# An antibody Fv against NAD(+) diphosphatase, trial by trial

Our starting design is an antibody Fv of 228 residues, seated on NAD(+) diphosphatase from Ligilactobacillus equi, possibly just one domain of that enzyme.

The target: MRIEKVISMIVVNQQTDEILLIQQYGRKKNILVAGYLYQGENLKTAVKRELAEETGLTPTAIHFNRSKFYQPSNTLMCNFTVVVDGLEDFKVNNEVDRYAWFSRSKAQEAIWPGSLAEEFLLAYLNEKN

The starting design: VH: QVQLQQSGAELVKPGASVKLSCKASGYTFIKHDMQWVKQRPGQGLEWIGEIYPLDGLTNYNQKFKGKATLTVDTSSSTAYMQLSSLTSEDSAVYYCANPIKKSAYWGQGTTLTVSS VL: DVVMTQTPLSLPVSLGDQASISCRSSQSLLDSDGDNYLHWYLQKPGQSPKLLIYKASNRASGVPDRFSGSGSGTDFTLKISRVEAEDLGVYFCSQTLGDPITFGGGTKLEIK

Structure prediction before any mutation:
């Protein structure tokens, strides 16, 4: 069975130190920017591509945080911190209902409870405190 | 172009289990929730639960905990719902649905009949 | 559970009429993020439901502009400015703020 490879991102606004959460479903479900890693694709290239596709933003820095193998979906998930300058506008997107910047404490409150996104966010927040 | 193709009608006996499928195409399967909804004749819609294929996280309506089990197979872009300990109250049309921002796509429905 | 109450249960109209359907929730659907998590669906005979309006007032892809949604908090309205034959069926409201997701009981739009 093929292992799926996925990236996810803690997107940080360089101006405000806020974290980006997105909402994609007409439901109050705040999550991280994420997407597939394609075969043969460099991880930083995948991060740049997925950030641009979902948000229209350009990173100024990309840092690997951690990975996790999630057995129920046979998925290797790679999490990154991605810094953006905070001066770019979000693009119109058919898949994203809402883009919002959250302070660190507000992001922790808003992230979808029990999700893998929450796990990565909490690990990020604990390391930076 | 988004399509949710559900498995065919089922006729099963009380006490049995059944596994319904929903094959997705036309979008990036792992990035979007899959929801399941029950509709009995002359009755409204009941939300059963949802699964996020990216991380497999499920969220169930309390009414259906222990009745329904949601899973996915990302390699085939297919979502599944298993219904256990079937009774006549489980006879219904079951839908899978994908709540994409400007469209919500629903499967064609699977009719389940529980009869002795 | 958030209870969704629709009125009327049945709405007979002539083609070309304006139609108005009400949905009331037992709890506010207006979140602190400024959005109302209320959606409208149409289920035509023999078909699965289709999304018309999301977050109270936004038309889904391919939905004609004769459909409009309004309201906030606990009271919401779906309006059809000129009813066409293709608009006949059962309309449902749904909320996605509370857990579980819940639906209204439906309003059947039918010809007089």
């Amino acid at each position: 069975m093929r292992i799926e490879k996925v990236i996810s991102m803690i997107v940080v606004n360089q101006q405000t130190d806020e974290i980006l959460l997105i909402q994609q479903y007409g439901r109050k479900k705040n999550i991280l920017v994420a997407g597939y890693l394609y075969q043969g694709e460099n991880l930083k290239t995948a991060v740049k591509r997925e950030l641009a596709e979902e948000t229209g933003l350009t990173p100024t820095a990309i840092h690997f945080n951690r990975s996790k193998f999630y057995q129920p979906s046979n998925t290797l998930m790679c999490n990154f911190t991605v810094v953006v300058d905070g001066l770019e506008d979000f693009k119109v997107n058919n898949e994203v209902d809402r883009y919002a910047w959250f302070s660190r404490s507000k992001a922790q409150e808003a992230i979808w409870p029990g999700s893998l996104a929450e796990e990565f966010l909490l690990a990020y927040l604990n390391e930076k405190n | 172009q988004v399509q949710l193709q559900q498995s065919g009608a089922e006729l099963v006996k009380p006490g049995a289990s059944v596994k319904l499928s929903c094959k997705a195409s036309g979008y990036t399967f792992i990035k979007h929730d899959m929801q399941w909804v029950k509709q009995r004749p002359g009755q409204g819609l009941e939300w059963i639960g949802e699964i996020y294929p990216l991380d497999g996280l499920t969220n169930y309506n309390q009414k259906f905990k222990g009745k329904a089990t949601l899973t996915v197979d990302t390699s085939s872009s297919t979502a599944y719902m298993q219904l256990s300990s079937l009774t006549s109250e489980d006879s219904a049309v079951y839908y899978c649905a994908n709540p994409i921002k400007k469209s919500a796509y629903w499967g064609q429905g699977t009719t389940l009949t529980v009869s002795s | 559970d958030v209870v969704m109450t629709q009125t009327p249960l049945s709405l007979p109209v002539s083609l070309g009429d304006q139609a108005s359907i009400s949905c009331r929730s037992s709890q506010s659907l207006l979140d602190s993020d400024g959005d109302n998590y209320l959606h409208w669906y149409l289920q035509k005979p023999g078909q699965s439901p289709k999304l018309l309006i999301y977050k109270a007032s936004n038309r889904a892809s391919g939905v004609p502009d004769r459909f409009s949604g309004s309201g906030s908090g606990t009271d919401f309205t779906l309006k059809i400015s000129r009813v066409e034959a293709e608009d006949l069926g059962v309309y449902f409201c749904s909320q996605t703020l509370g857990d579980p997701i819940t639906f209204g009981g439906g309003t059947k739009l039918e010809i007089k």

Every structure and every change in binding you will meet is computed, and none is measured. The binder's residues are marked HC or LC for heavy or light chain, and are numbered sequentially along each chain.

The LC faces a basic stretch of the target, where LC Asp31, Asp35 and Asp99 pair with target Lys28, Arg98 and Arg27, respectively. In the first HC loop, HC Ile30 rests on target Val6 and Tyr36, while HC Lys31 reaches target Glu50, Glu54 and Glu95. The second loop lies along target Tyr70, Met77 and Trp112, and the third meets target Tyr25, Asn94 and Glu95.

## 1. LC Asp33→Asn / LC Ile101→Arg

The LC Asp33→Asn / LC Ile101→Arg variant looks, in prediction, like a far worse binder than the running best, which for now is the starting design. LC Asp33 lies against target Arg98, with a backbone hydrogen bond, and LC Ile101 against target Arg27. The variant has no reliable pose, so we cannot read its contacts. Removing an acid and adding a base beside these arginines plausibly costs attraction and adds repulsion.

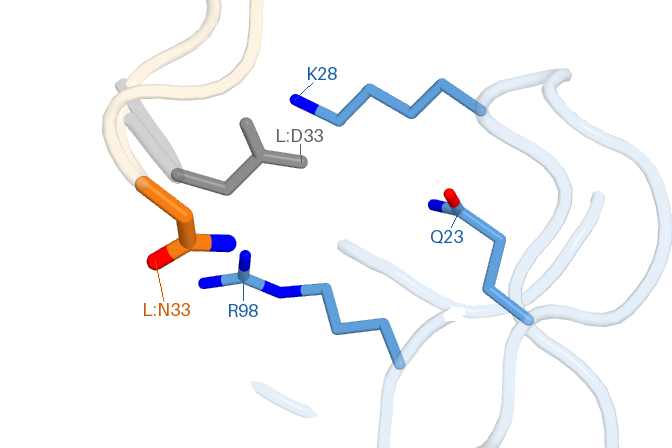
LC Asp33→Asn is overlaid on the earlier pose near target Lys28 and Arg98, with the old side chain gray, the new one orange and target residues blue. Dashes in these pictures mark polar contacts in a single prediction; some don't hold up in repeat predictions, and the text doesn't count them.

## 2. LC Asp31→Phe / LC Tyr37→Arg

With LC Asp31→Phe / LC Tyr37→Arg, the binder is predicted to hold the target far more loosely. Both original residues touch target Lys28, the aspartate through a salt bridge, and the tyrosine also hydrogen-bonds to target Gln23. Again no dependable pose emerges, and again the likely trouble is making the LC more positive opposite a positive surface.

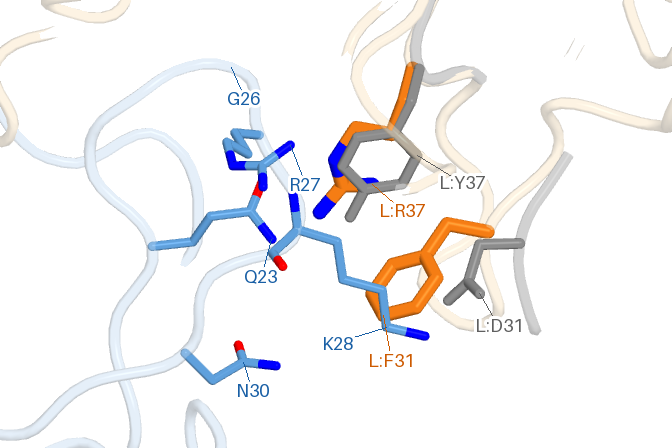
LC Asp31→Phe / LC Tyr37→Arg is overlaid on the earlier pose beside target Gln23, Arg27 and Lys28.

## 3. HC Asp33→Glu / LC Tyr37→Trp

Applied to the running best, HC Asp33→Glu / LC Tyr37→Trp favors predicted binding. HC Asp33 has no stable contact, whereas glutamate, one carbon longer, reaches a salt bridge with target Lys29. The tryptophan gives up tyrosine's hydrogen bond but spreads across target Gln23, Gly26, Arg27 and Lys28. A longer acid and a broader ring both seem suited to this loop, though we cannot divide the credit. We carry both forward.

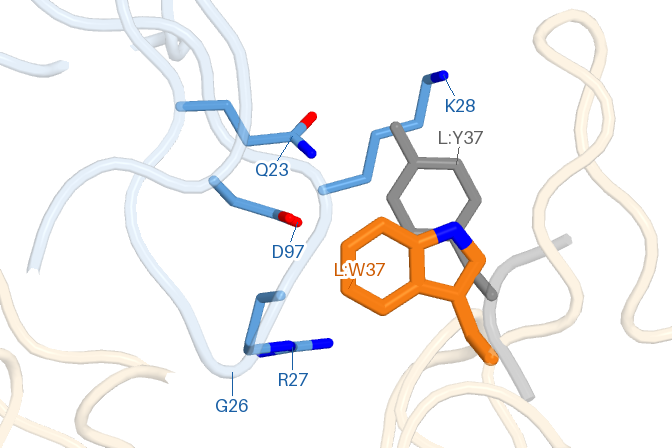
LC Tyr37→Trp is shown with target Gln23, Gly26, Arg27 and Lys28.

## 4. HC Leu54→Phe / HC Gly56→Glu / HC Ile100→Ser

The computed effect of HC Leu54→Phe / HC Gly56→Glu / HC Ile100→Ser on binding, judged against the running best, is a reduction. At HC 54, phenylalanine keeps target Val6 but trades Met77 for Ala34 and Leu116. The glutamate settles against target Tyr70 without finding a salt bridge, and HC 100 stays peripheral. Nearby, HC Pro99 loses target Tyr25. That loss, or an unpaired charge at the interface, may outweigh the new packing.

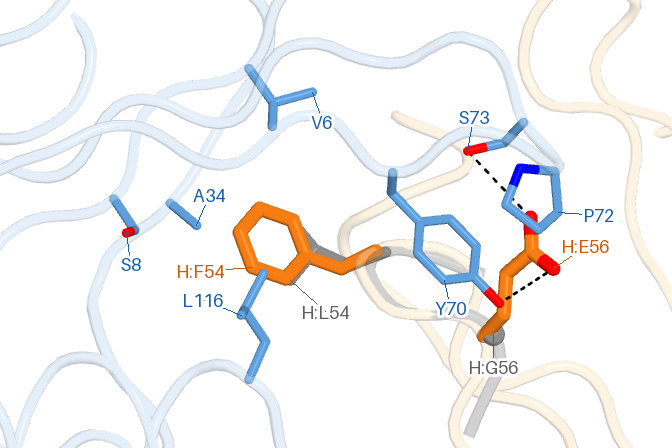
HC Leu54→Phe / HC Gly56→Glu is shown with target Val6, Ala34, Tyr70 and Leu116.

## 5. HC Pro99→Ser / HC Ser103→Thr

For HC Pro99→Ser / HC Ser103→Thr, the model predicts improved binding to the target. The serine keeps proline's contact with target Tyr25 but drops Gly26, and HC 103 makes no lasting contact either way. Now look along the loop: HC Lys101 gains a backbone-to-backbone hydrogen bond with target Asn94. Proline restricts a backbone, so removing it may let the loop settle into that bond. This becomes the running best.

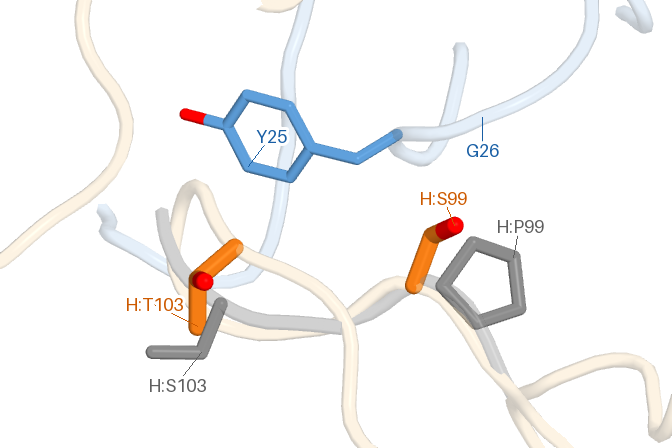
HC Pro99→Ser / HC Ser103→Thr is shown with target Tyr25 and Gly26.

## 6. HC Lys31→Arg / HC Leu54→Lys / LC Asp31→Met

Predicted binding strength for the HC Lys31→Arg / HC Leu54→Lys / LC Asp31→Met variant seems far lower than for the running best. No trustworthy pose results. Arginine preserves the charge that pairs with target Glu50 and Glu54, but lysine puts a charge where leucine meets nonpolar target Val6 and Met77. Methionine, meanwhile, cannot form the salt bridge to target Lys28. Those last two are the more obvious suspects, although neither is tested alone.

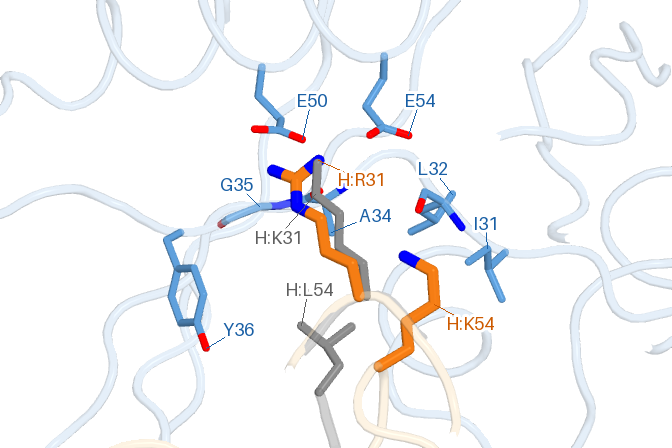
HC Leu54→Lys / HC Lys31→Arg is overlaid on the earlier pose near target Ala34, Glu50 and Glu54.

## 7. HC Ser99→Ala / HC Lys101→Asn

The modelled HC Ser99→Ala / HC Lys101→Asn variant looks like neither a better nor a worse binder than the running best. Alanine still touches target Tyr25, and asparagine keeps both the packing and the backbone bond with target Asn94. This suggests that neither serine's hydroxyl nor lysine's charge contributes much here. We keep the serine and lysine.

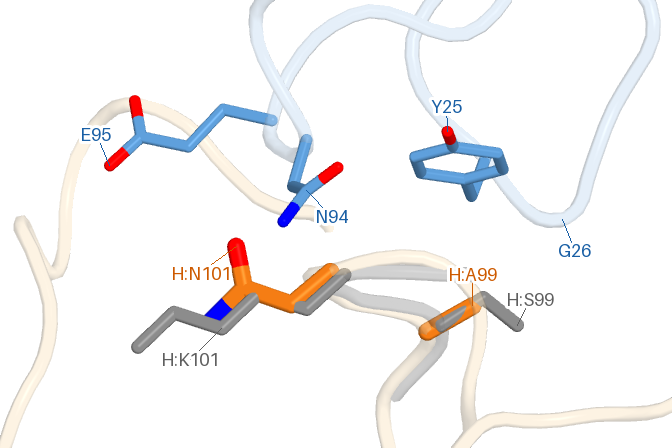
HC Lys101→Asn / HC Ser99→Ala is shown with target Tyr25, Asn94 and Glu95.

## 8. HC Phe29→Tyr / HC Leu57→Phe

With HC Phe29→Tyr / HC Leu57→Phe, the binder is expected to grip the target more loosely. HC 29 only grazes target Tyr36 with either ring, and phenylalanine at HC 57 lies on target Gly114 and Ser115, just as leucine does. The contacts do not explain the decline.

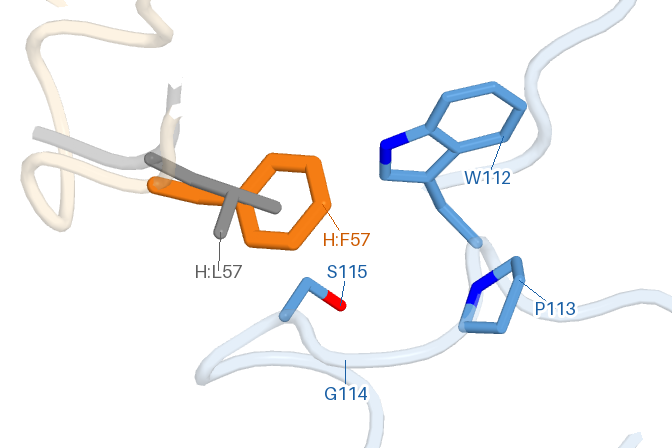
HC Leu57→Phe is shown beside target Trp112, Gly114 and Ser115.

## 9. HC Ile30→Phe / HC His32→Arg / HC Glu33→Gly

Applied to the running best, HC Ile30→Phe / HC His32→Arg / HC Glu33→Gly disfavors binding in the model. Phenylalanine keeps target Tyr36 but loses isoleucine's contacts with Val6 and Gly35. The arginine, like the histidine, hardly engages, and glycine forfeits the salt bridge to target Lys29. The binder shifts, and the backbone bond to target Asn94 goes too. New contacts with target Gln24 and Tyr25 apparently fail to compensate.

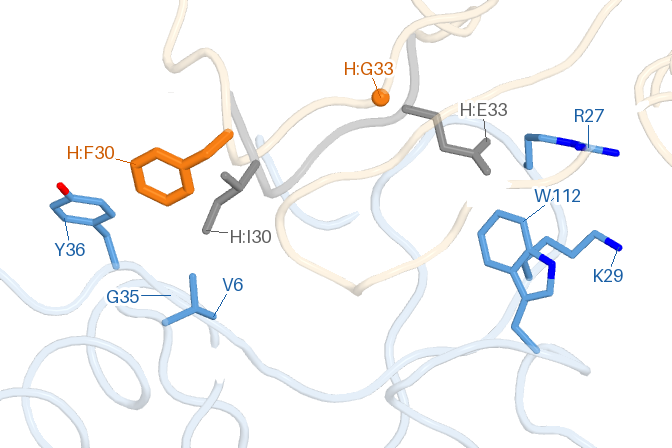
HC Ile30→Phe / HC Glu33→Gly is shown with target Val6, Lys29, Gly35 and Tyr36.

## 10. HC Lys31→Phe / HC Gly56→Ile / HC Lys101→Arg

The predicted effect of HC Lys31→Phe / HC Gly56→Ile / HC Lys101→Arg on binding is an improvement over the running best. Phenylalanine abandons the salt bridges to target Glu50 and Glu54 and lies on target Val6, Ala34, Gly35 and Tyr36, keeping the backbone bond to Gln24. It seems to take over Val6 from HC Ile30 and Leu54.

Isoleucine covers target Pro72 and Ser73, which glycine does not reach. Arginine retains the bond to target Asn94 and adds a salt bridge with Glu95. Salt bridges carry a cost in shedding water, so exchanging them for nonpolar burial may pay, but any of these substitutions could drive the gain. All three go into the running best.

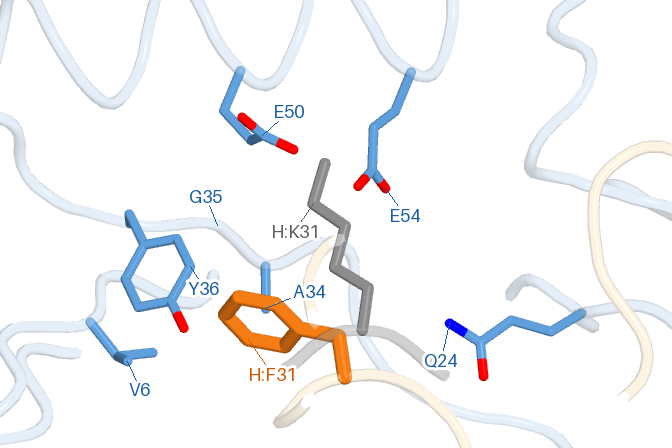
HC Lys31→Phe is shown among target Val6, Ala34, Gly35, Tyr36, Glu50 and Glu54.

## 11. HC Asp55→Gln / LC Leu97→Lys

For HC Asp55→Gln / LC Leu97→Lys, the model predicts severely impaired binding to the target. Glutamine keeps aspartate's hydrogen bonds with target Tyr70 and Leu116. LC Leu97 brushes target Arg27 and Lys28, while the lysine finds no steady partner and brings like charge near them. Elsewhere, HC Phe31 loses target Gln24 and Ala34, and HC Glu33 loses its packing against target Lys29. Repulsion may be unsettling the interface, or the neutral amide may bond more weakly than the acid.

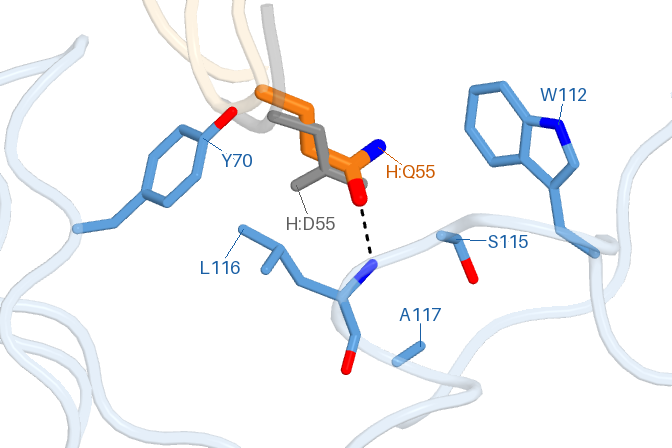
HC Asp55→Gln is shown with target Tyr70, Ser115 and Leu116.

## 12. HC Phe31→Tyr / HC Leu54→Arg

Computed binding strength for the HC Phe31→Tyr / HC Leu54→Arg variant seems far below that of the running best. Tyrosine leaves the patch around target Val6 and Tyr36 to hydrogen-bond with target Glu50. Arginine leaves target Ser73 and Met77 for Ile31, Ala34 and a salt bridge with target Glu54. The pose moves, and HC Glu50 loses its salt bridge to target Lys29. Attractive new polar contacts may thus be pulling the binder out of a better seat.

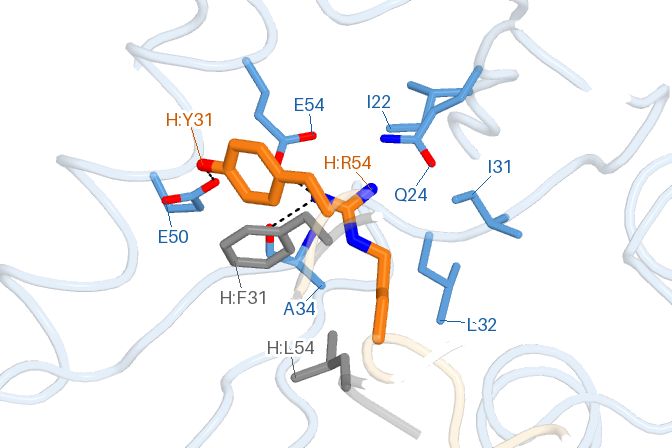
HC Leu54→Arg / HC Phe31→Tyr is shown near target Ala34, Glu50 and Glu54, with the old binder overlaid on the new pose.

## 13. HC Thr28→Ile / HC Leu57→Phe

The HC Thr28→Ile / HC Leu57→Phe variant is predicted to be a much worse binder than the running best. Isoleucine touches target Tyr36 as threonine does, but HC Phe31 loses that residue. At HC 57, phenylalanine keeps target Trp112 and swaps Ser115 for Gly114. These modest changes hardly explain so large a drop, though phenylalanine here also accompanies the decline in trial 8.

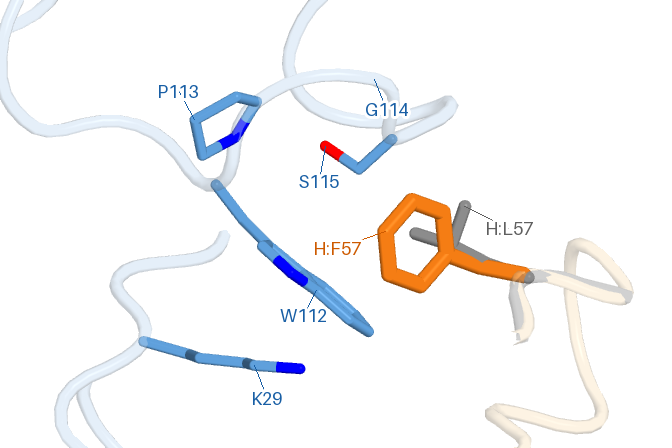
HC Leu57→Phe is shown with target Trp112, Gly114 and Ser115.

## 14. HC Phe31→Trp / HC Leu57→Tyr

With HC Phe31→Trp / HC Leu57→Tyr, the binder is modelled as holding the target far more loosely. Tryptophan keeps target Ala34 but moves toward target Ile22, Val33 and Glu54, giving up Val6, Gly35, Tyr36 and the bond to Gln24. It may be too large for phenylalanine's place. The tyrosine keeps target Trp112 and loses Ser115, adding to the suspicion that HC 57 suits rings poorly.

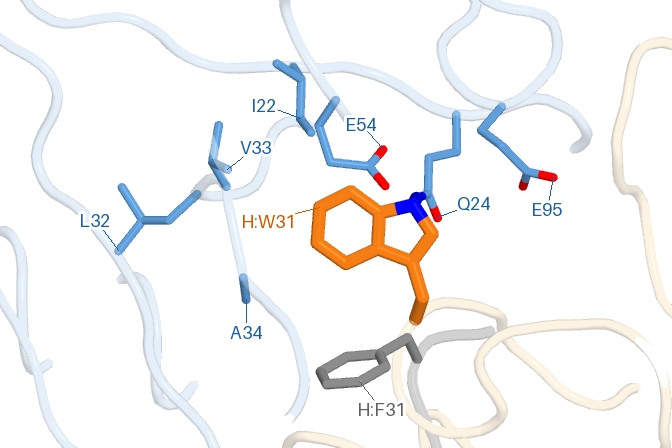
HC Phe31→Trp is shown with target Ile22, Val33, Ala34 and Glu54.

## 15. HC Arg101→Tyr / HC Lys102→Asp

Applied to the running best, HC Arg101→Tyr / HC Lys102→Asp strongly disfavors predicted binding. Tyrosine still touches target Asn94, but the backbone bond and the salt bridge to Glu95 disappear. Aspartate all but loses lysine's contact with target Tyr25, and HC Ser99 lets go of it too. The loop seems to loosen on both sides, perhaps also because it turns more negative near target Glu95 and Asp97.

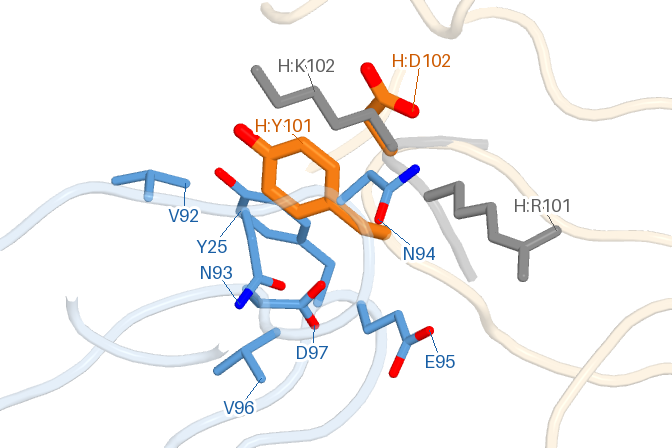
HC Arg101→Tyr / HC Lys102→Asp is shown with target Tyr25, Asn94, Glu95 and Asp97.

## 16. HC Phe31→Lys / HC Ile56→Gly / HC Lys102→Gly

The expected effect of HC Phe31→Lys / HC Ile56→Gly / HC Lys102→Gly on binding, against the running best, is a large reduction. Lysine recovers the salt bridges to target Glu50 and Glu54 but vacates the patch around Tyr36. The glycines give up packing on target Pro72, Ser73 and Tyr25. This partly reverses trial 10 and fits the idea that its packing matters, although the change at HC 102 may share the blame.

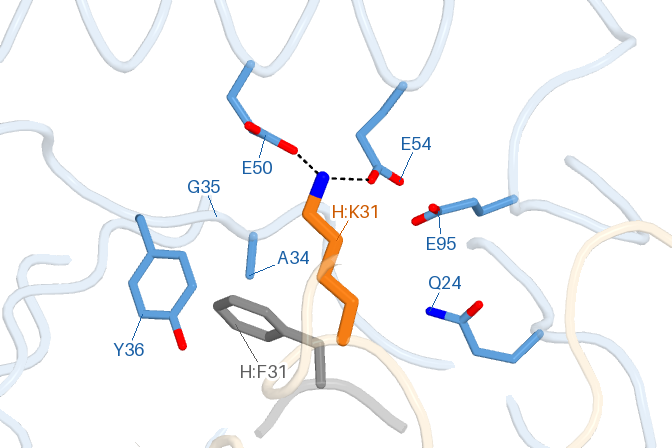
HC Phe31→Lys is shown with target Gln24, Tyr36, Glu50 and Glu54.

## The final design and what the target wants

The overall best is the design from trial 10: VH: QVQLQQSGAELVKPGASVKLSCKASGYTFIFHEMQWVKQRPGQGLEWIGEIYPLDILTNYNQKFKGKATLTVDTSSSTAYMQLSSLTSEDSAVYYCANSIRKTAYWGQGTTLTVSS VL: DVVMTQTPLSLPVSLGDQASISCRSSQSLLDSDGDNWLHWYLQKPGQSPKLLIYKASNRASGVPDRFSGSGSGTDFTLKISRVEAEDLGVYFCSQTLGDPITFGGGTKLEIK

It carries HC Lys31→Phe / HC Asp33→Glu / HC Gly56→Ile / HC Pro99→Ser / HC Lys101→Arg / HC Ser103→Thr / LC Tyr37→Trp. Its predicted binding is far better than the starting design's, and its interface is modelled with confidence.

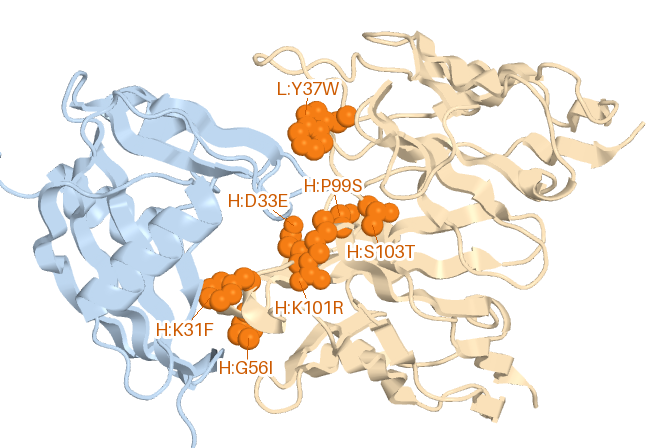
The final complex has the target in pale blue, the binder in pale orange and the side chains that differ from the start as orange spheres.

Because substitutions always come in groups, our lessons about single positions are inferences. Around target Arg27, Lys28, Lys29 and Arg98, the predictions favor acids at HC 33 and 50 and LC 31, 33 and 99, with glutamate's reach at HC 33 and a broad tryptophan at LC 37.

They also favor nonpolar side chains of the fitting size: phenylalanine at HC 31 on target Val6 and Ala34 through Tyr36, leucine at HC 54 on Met77, isoleucine at HC 56 on Pro72, and leucine at HC 57 on Trp112. Among these, HC Asp55 supplies hydrogen bonds to target Tyr70 and Leu116. In the third HC loop, they favor a small residue other than proline at 99, lysine at 102 against target Tyr25, and arginine at 101, bonding to target Asn94 and pairing with Glu95.

What the predictions suggest avoiding is added positive charge or lost acids on the LC face, bases at HC 54, rings at HC 57, and anything larger or more polar than phenylalanine at HC 31.